Designing a minibinder for a Thalassospira DUF2384 protein

The site on this DUF2384 domain-containing protein from Thalassospira poses a mixed chemical problem. Its helices display leucines, isoleucines and tyrosines among arginines and acidic residues, so a binder must cover greasy surface while leaving nearby charges either paired or in water. All structures here are computed, and every verdict on binding is a prediction from a modeled interface, not a measurement.

The target's sequence is: SPGKWRGAQRPNYRGRVNVDQMLRLSALIGIYRCLELYFDTPIARSWILLPNQGPLFAGDKPVERMIDRGLPYMLSVRHYLEDRLEGS

The starting binder, with 67 residues and three helices, is: EKPRRIIRQIIEALEPILEDLEKDSSSNPKKKSKISELKEIIKAFKELLDIGISDEEFSDIIRDLKQ

Folding the sequences together gives this model.
Amino acid sequence: SPGKWRGAQRPNYRGRVNVDQMLRLSALIGIYRCLELYFDTPIARSWILLPNQGPLFAGDKPVERMIDRGLPYMLSVRHYLEDRLEGS
Amino acid sequence: EKPRRIIRQIIEALEPILEDLEKDSSSNPKKKSKISELKEIIKAFKELLDIGISDEEFSDIIRDLKQ
């Protein structure tokens, strides 16, 4: 596996955004990157608001489940979308 | 600038959702907790834009899940 390297100091934003928030932001950013690759802009923007019959959503709006369940679920949604991109 | 555009799109998608939740006349305490959480997420994205993080910093945020 590739080696891991990190510096002793973090960028300037660490005083304003803690690690837990960064993980939440990373999950949402990853989700939207996948959506932009899958869909035209109007659908990508609204996807989290549309009821979804897929296995993670069971007819609910993705955004409602993400708010209700928090970070672990948000990461599951990101991974689900990334897997679908690989399956083309 | 693609990373900043993505952050702006997320904020634009989340703000109407927050507005709708806040207009709900329900006094459900669990709903109030979720509204507060969503506000913090939106605020964090706005702070990332305000700070002006570099493209490398943005890529590190995205890549931190490879552990």

Each round applies changes to the template, meaning the best binder so far.

Does binding survive I6V/K34D intact? No, it is predicted to weaken. In the template, Ile6 of helix 1 rests on target Ile29 and Arg33, while Lys34 of helix 2 lies against target Ile67 and Asp68 and hydrogen-bonds to the former's backbone. The variant cannot be placed reliably. Valine may cover less surface and aspartate may repel target Asp68, but neither effect is isolated.

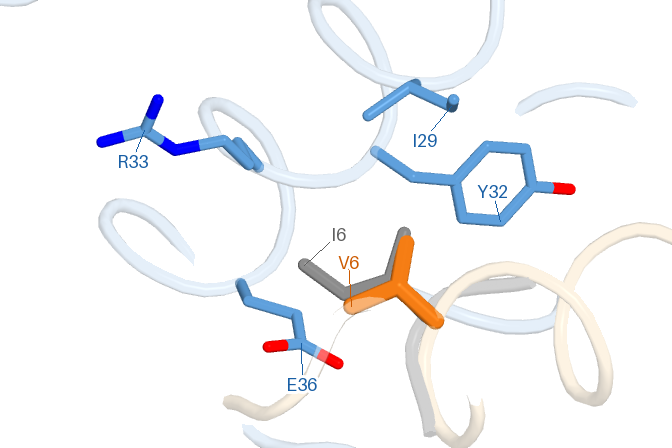
I6V on the template's pose near target Ile29, Tyr32, Arg33 and Glu36, with the old side chain gray, the new one orange and target residues blue. Each close-up shows one of several predicted models, with close polar atoms joined by dashes; some don't hold up in repeat predictions, and the text doesn't count them.

Is R5S/K34H/L48F positive, negative or null for affinity? Negative, the prediction says. The template's Arg5 forms a salt bridge with target Glu36, and its Leu48 meets target Tyr13. No dependable binding geometry emerges, though removing positive charges beside target Glu36 and Asp68 is a plausible cost.

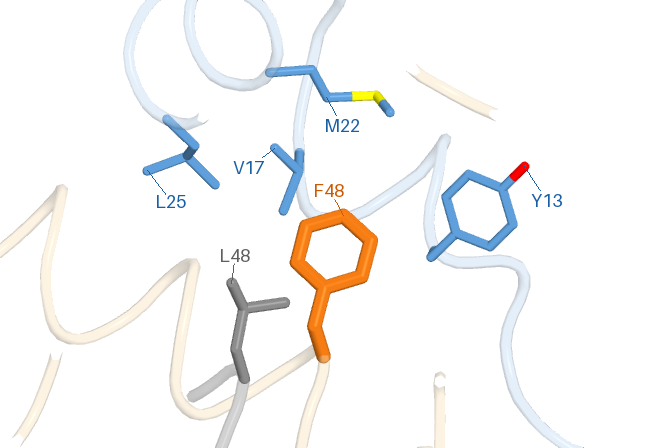
L48F near target Tyr13, Val17, Met22 and Leu25.

Is E47L/I62E an upgrade over the template? Yes, a large predicted upgrade, and both changes carry forward. On binder helix 2, Glu47 only grazes target Arg16, whereas leucine settles against it. On helix 3, glutamate keeps the isoleucine's contact with target Ile29, adding a salt bridge to target Arg33 and backbone hydrogen bonds with target Ser26 and Arg78. Arginine offers both a carbon chain to cover and a charge to pair, so either change could help.

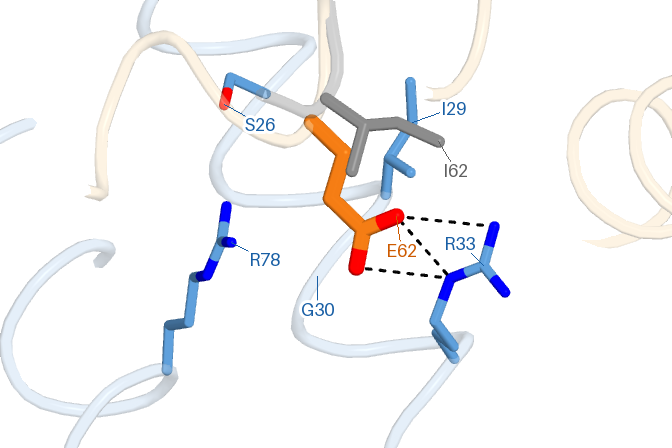
I62E near target Ser26, Ile29, Arg33 and Arg78.

Does binding survive L14F/D20R/K66P? Yes, and it is predicted to improve greatly, making this the template. Leu14 of binder helix 1 scarcely reaches the target, but phenylalanine nestles among target Leu28, Tyr32, Ile48, Val63 and Met66. Binder Arg20 merely brushes target Leu49, and proline removes a lysine that sits near the like charge of target Arg78. Filling the hydrophobic hollow and easing repulsion may both contribute.

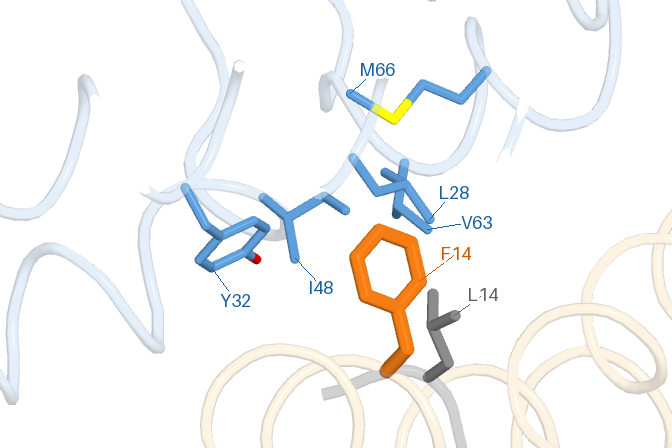
L14F among target Leu28, Tyr32, Ile48, Val63 and Met66.

How does I10F/I17L/F45W rate for affinity? Strongly negative, as modeled. The template's Ile10 and Phe45 share target Leu28 and Ile29, while its Ile17 covers target Ile48, Leu49 and Val63. The variant has no trustworthy placement. All the replacements are hydrophobic, which suggests a problem of shape, perhaps larger rings crowding an occupied surface.

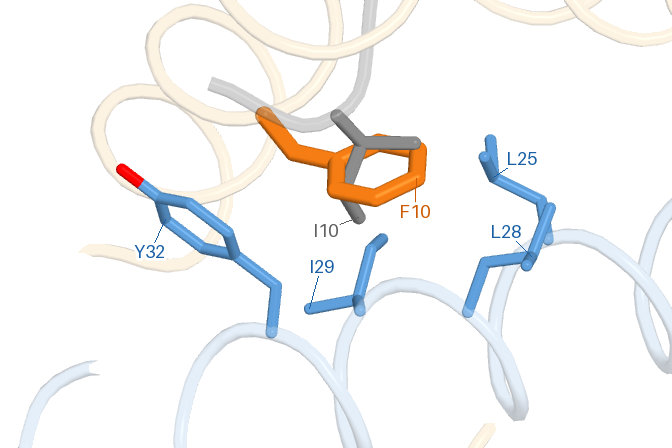
I10F near target Leu25, Leu28, Ile29 and Tyr32.

Is E37M/L38K/E62D an upgrade for binding? No, it is a steep predicted downgrade, with the binder's position left uncertain. Methionine cannot keep binder Glu37's salt bridge to target Arg24, and lysine brings charge near target Leu28, Ile67 and Met74. Aspartate, being shorter than glutamate, may also struggle to reach target Arg33.

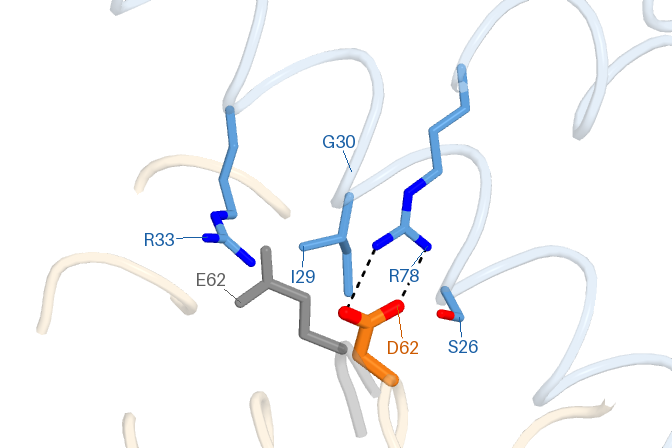
E62D near target Ser26, Ile29, Arg33 and Arg78.

Does binding come through F14M/E37I/L65E intact? No, it is expected to weaken sharply, and no convincing complex forms in the model. The binder gives up the Phe14 ring in the hollow and, again, the acid paired with target Arg24. Either loss could matter. Its loop residue Leu65 has no stable contact to lose, although a new charge there need not be harmless.

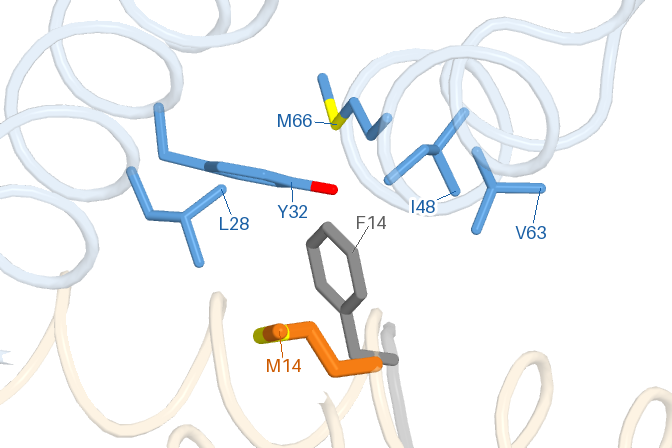
F14M on the template's pose among target Leu28, Tyr32, Ile48, Val63 and Met66.

Is I53P/P66K positive, negative or null? Negative for predicted affinity. Both changes lie in binder loops. Proline at 53 makes firmer contact with target Tyr13 than isoleucine does, while neither residue at 66 holds the target steadily. The cost may be indirect, since binder Ile51 slips off target Pro11 and Tyr13, and binder Ile61 leaves target Met22.

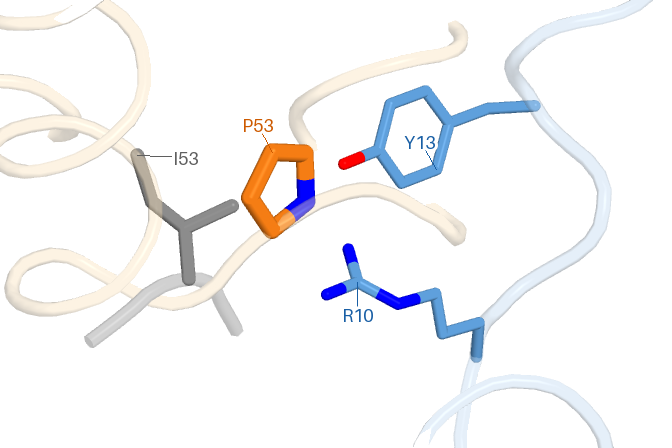
I53P near target Arg10 and Tyr13.

Does I35M/I61S/D64W upgrade the template? No, the computed result is a large downgrade. Tryptophan on helix 3 spreads over target Met22, Leu25, Ser26 and Ile29, where aspartate hardly makes contact. However, serine gives up binder Ile61's packing against target Tyr13, Met22 and Ile29, and methionine loses binder Ile35's hold on target Ile67. Binder Ala13 and Phe14 also part from target Tyr32, so the new contacts apparently fail to repay the losses.

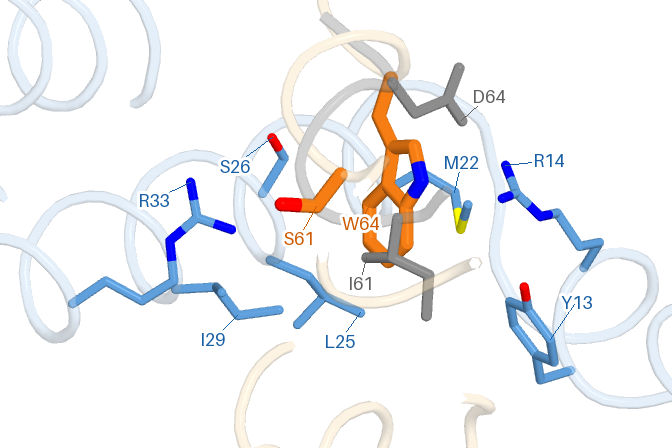
D64W and I61S near target Tyr13, Met22, Leu25, Ser26 and Ile29.

Does binding survive F14L/E62I/P66K intact? No, it falls steeply in the prediction, and the variant cannot be positioned with confidence. Each change restores a starting residue. Together they remove the ring from the hollow, take away an acid paired with target Arg33 and may return positive charge to the vicinity of target Arg78.

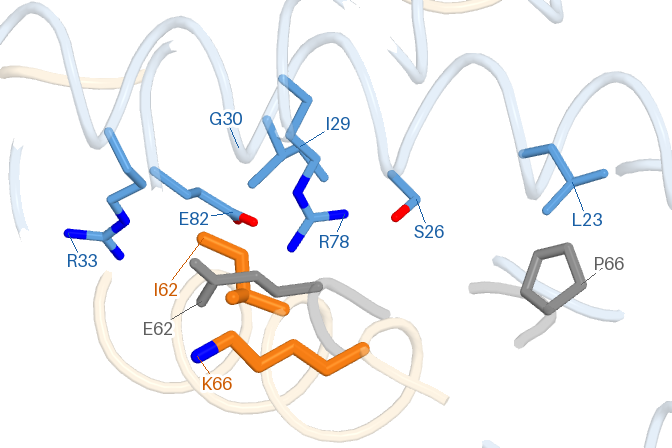
E62I and P66K near target Ser26, Ile29, Arg33 and Arg78.

How should I6F/E62N/L65M be rated for affinity? The prediction is strongly negative. Binder Phe6 keeps the isoleucine's contact with target Arg33 and adds target Glu36, while binder Met65 only skims target Met22 and Leu23. Neutral asparagine stays on target Ile29 but lacks the glutamate's salt bridge and hydrogen bonds. Binder Phe14 also loses target Met66, so disturbed packing is another possible cause.

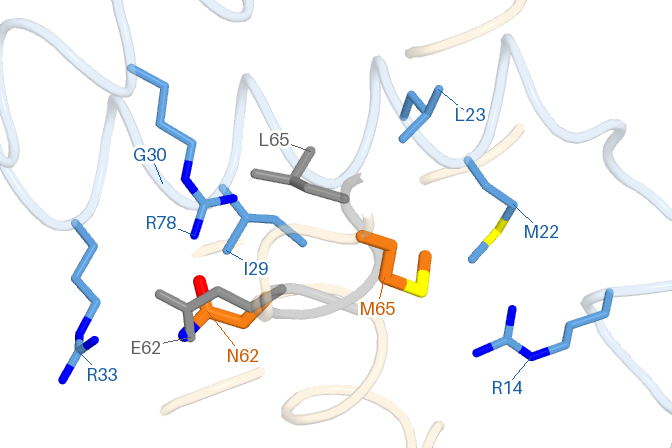
E62N and L65M near target Met22, Leu23, Ile29, Arg33 and Arg78.

Is I51M/I53L/E62V an upgrade over the template? Yes, it is a predicted upgrade, and all three changes are kept. Binder Met51 retains target Tyr13 but drops the isoleucine's contacts with target Trp5 and Pro11, and binder position 53 stays marginal. Valine loses the salt bridge and only brushes target Ile29 and Arg33, so that bridge is evidently dispensable here. The gain may arise elsewhere: binder Ile7 reaches target Ile29, binder Leu65 meets target Met22, and binder Ala44 makes a backbone hydrogen bond with target Tyr13.

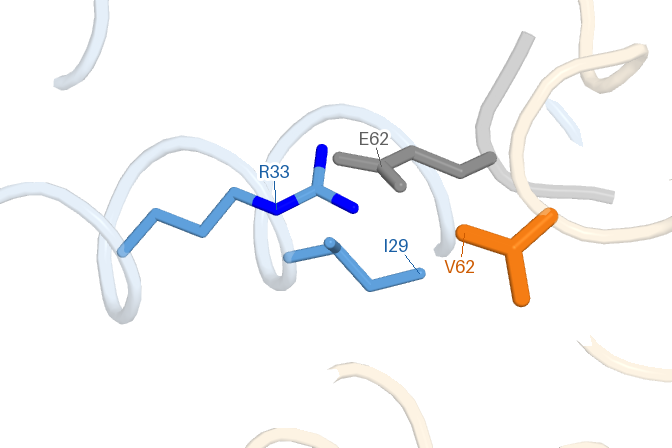
E62V near target Ile29 and Arg33, with the old binder laid onto the new pose.

Does binding withstand I10L/S59E/L65P? No, it is predicted to weaken greatly. Binder Leu10 touches target Leu28, Ile29 and Tyr32, as isoleucine does, and the previously idle binder position 59 gains a salt bridge to target Arg33. Proline in the loop trades target Met22 and Leu25 for Leu23. The whole binder shifts, however, and its Phe14 loses target Tyr32 and Met66, which may outweigh the new charge pair.

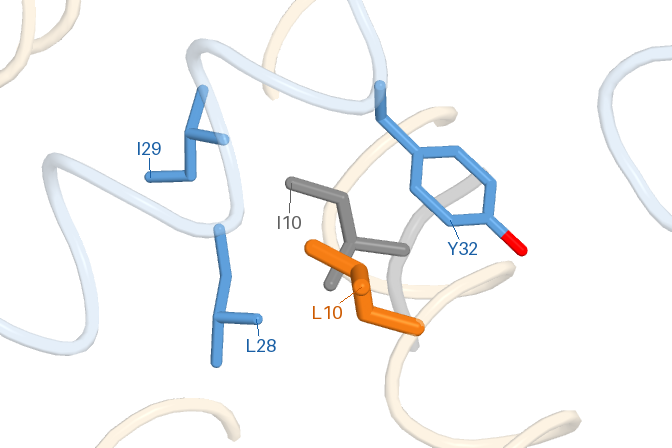
I10L near target Leu28, Ile29 and Tyr32.

Is D60E/I61F/D64N positive, negative or null for affinity? Most likely null, by prediction, so the template stays. These helix 3 positions have little contact beforehand. Binder Glu60 and Phe61 now reach target Trp5, the ring also meets target Tyr13, and binder Asn64 stays clear. Binder Ile41 and Ala44 lose target Leu25, possibly cancelling the gain.

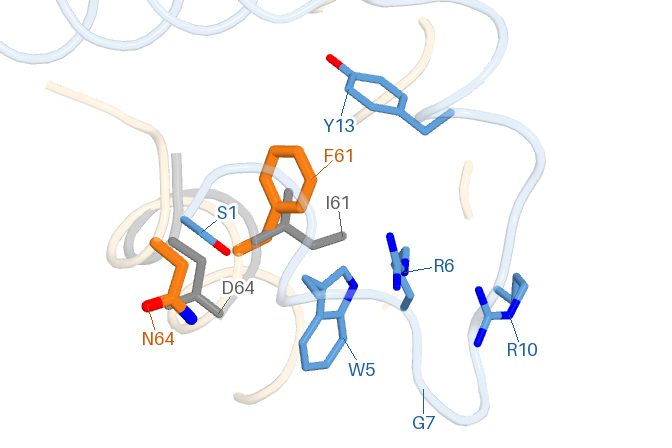
I61F and D64N near target Trp5, Arg10 and Tyr13.

Is I41L/R63K an upgrade for binding? No, it is a large downgrade in the model. Leucine on helix 2 meets target Gln21, Arg24 and Leu25, just as isoleucine does, and binder position 63 has no lasting contact either way. These local contacts do not explain the drop. Losses elsewhere might: binder Lys31's salt bridge to target Glu64 and binder Ala44's hydrogen bond with target Tyr13 both disappear.

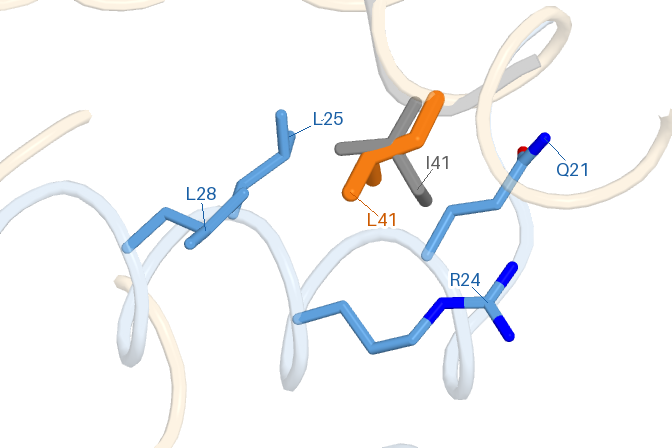
I41L near target Gln21, Arg24, Leu25 and Leu28.

Does binding survive K43R/I61F? Yes, it is predicted to stay about the same, and the template is retained. Binder position 43 remains free of steady contact, while phenylalanine reaches target Tyr13 where isoleucine only grazes target Arg10. As in the earlier round with I61F, binder Ile41 and Ala44 lose target Leu25, suggesting that the ring exchanges one patch for another.

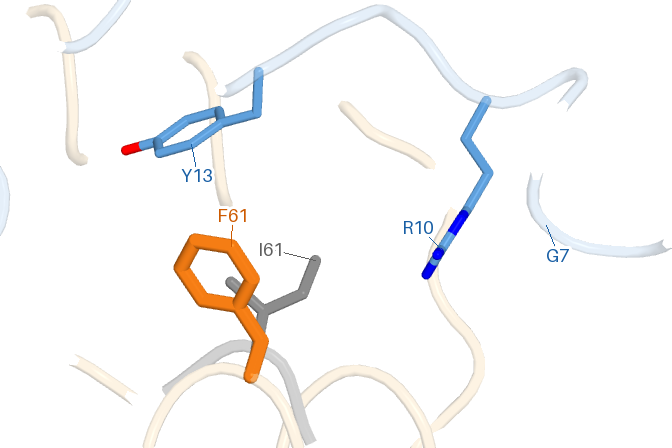
I61F near target Gly7, Arg10 and Tyr13.

The best design overall carries L14F/D20R/E47L/I51M/I53L/I62V/K66P. Its interface is modeled with confidence, and it is predicted to bind far better than the starting binder.

Its sequence is: EKPRRIIRQIIEAFEPILERLEKDSSSNPKKKSKISELKEIIKAFKLLLDMGLSDEEFSDIVRDLPQ

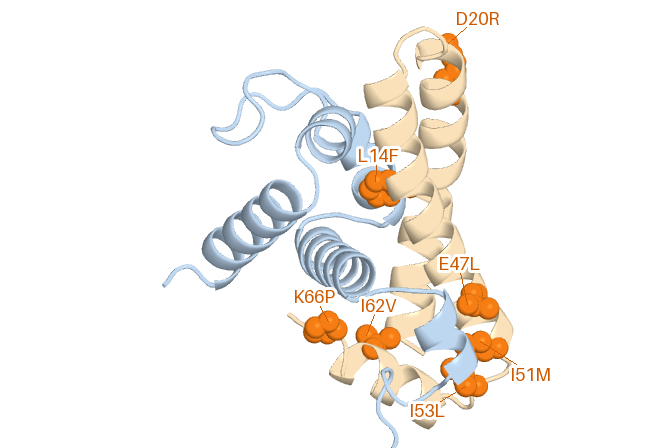
The final complex, with the target pale blue, the binder pale orange and side chains that differ from the start as orange spheres.

The predictions favor a closely fitted hydrophobic center. On binder helix 1, that means an aromatic ring at 14 in the hollow around target Tyr32, Ile48 and Met66, flanked by isoleucines at 10 and 17. On helix 2, it means Ile41 and Phe45 over target Leu25, Ile35 against target Ile67, and nonpolar side chains at 47, 48 and 51 around target Tyr13. At the rim, the favored binder offers complementary charges: its Arg5, Lys31 and Lys34 face target Glu36, Glu64 and Asp68, and its Glu12, Glu37 and Glu57 face target Arg45, Arg24 and Arg10. Binder position 62 can hold glutamate or valine, given suitable companions, and proline is preferred to lysine at 66.

Because every round combines changes, these assignments remain inferences. The predictions count against designs that remove the ring at binder position 14, strip the charges at 34 or 37, or reshape the central side chains, even with swaps as mild as isoleucine to leucine. They give no reward for extra contacts on helix 3 when existing packing is lost in exchange.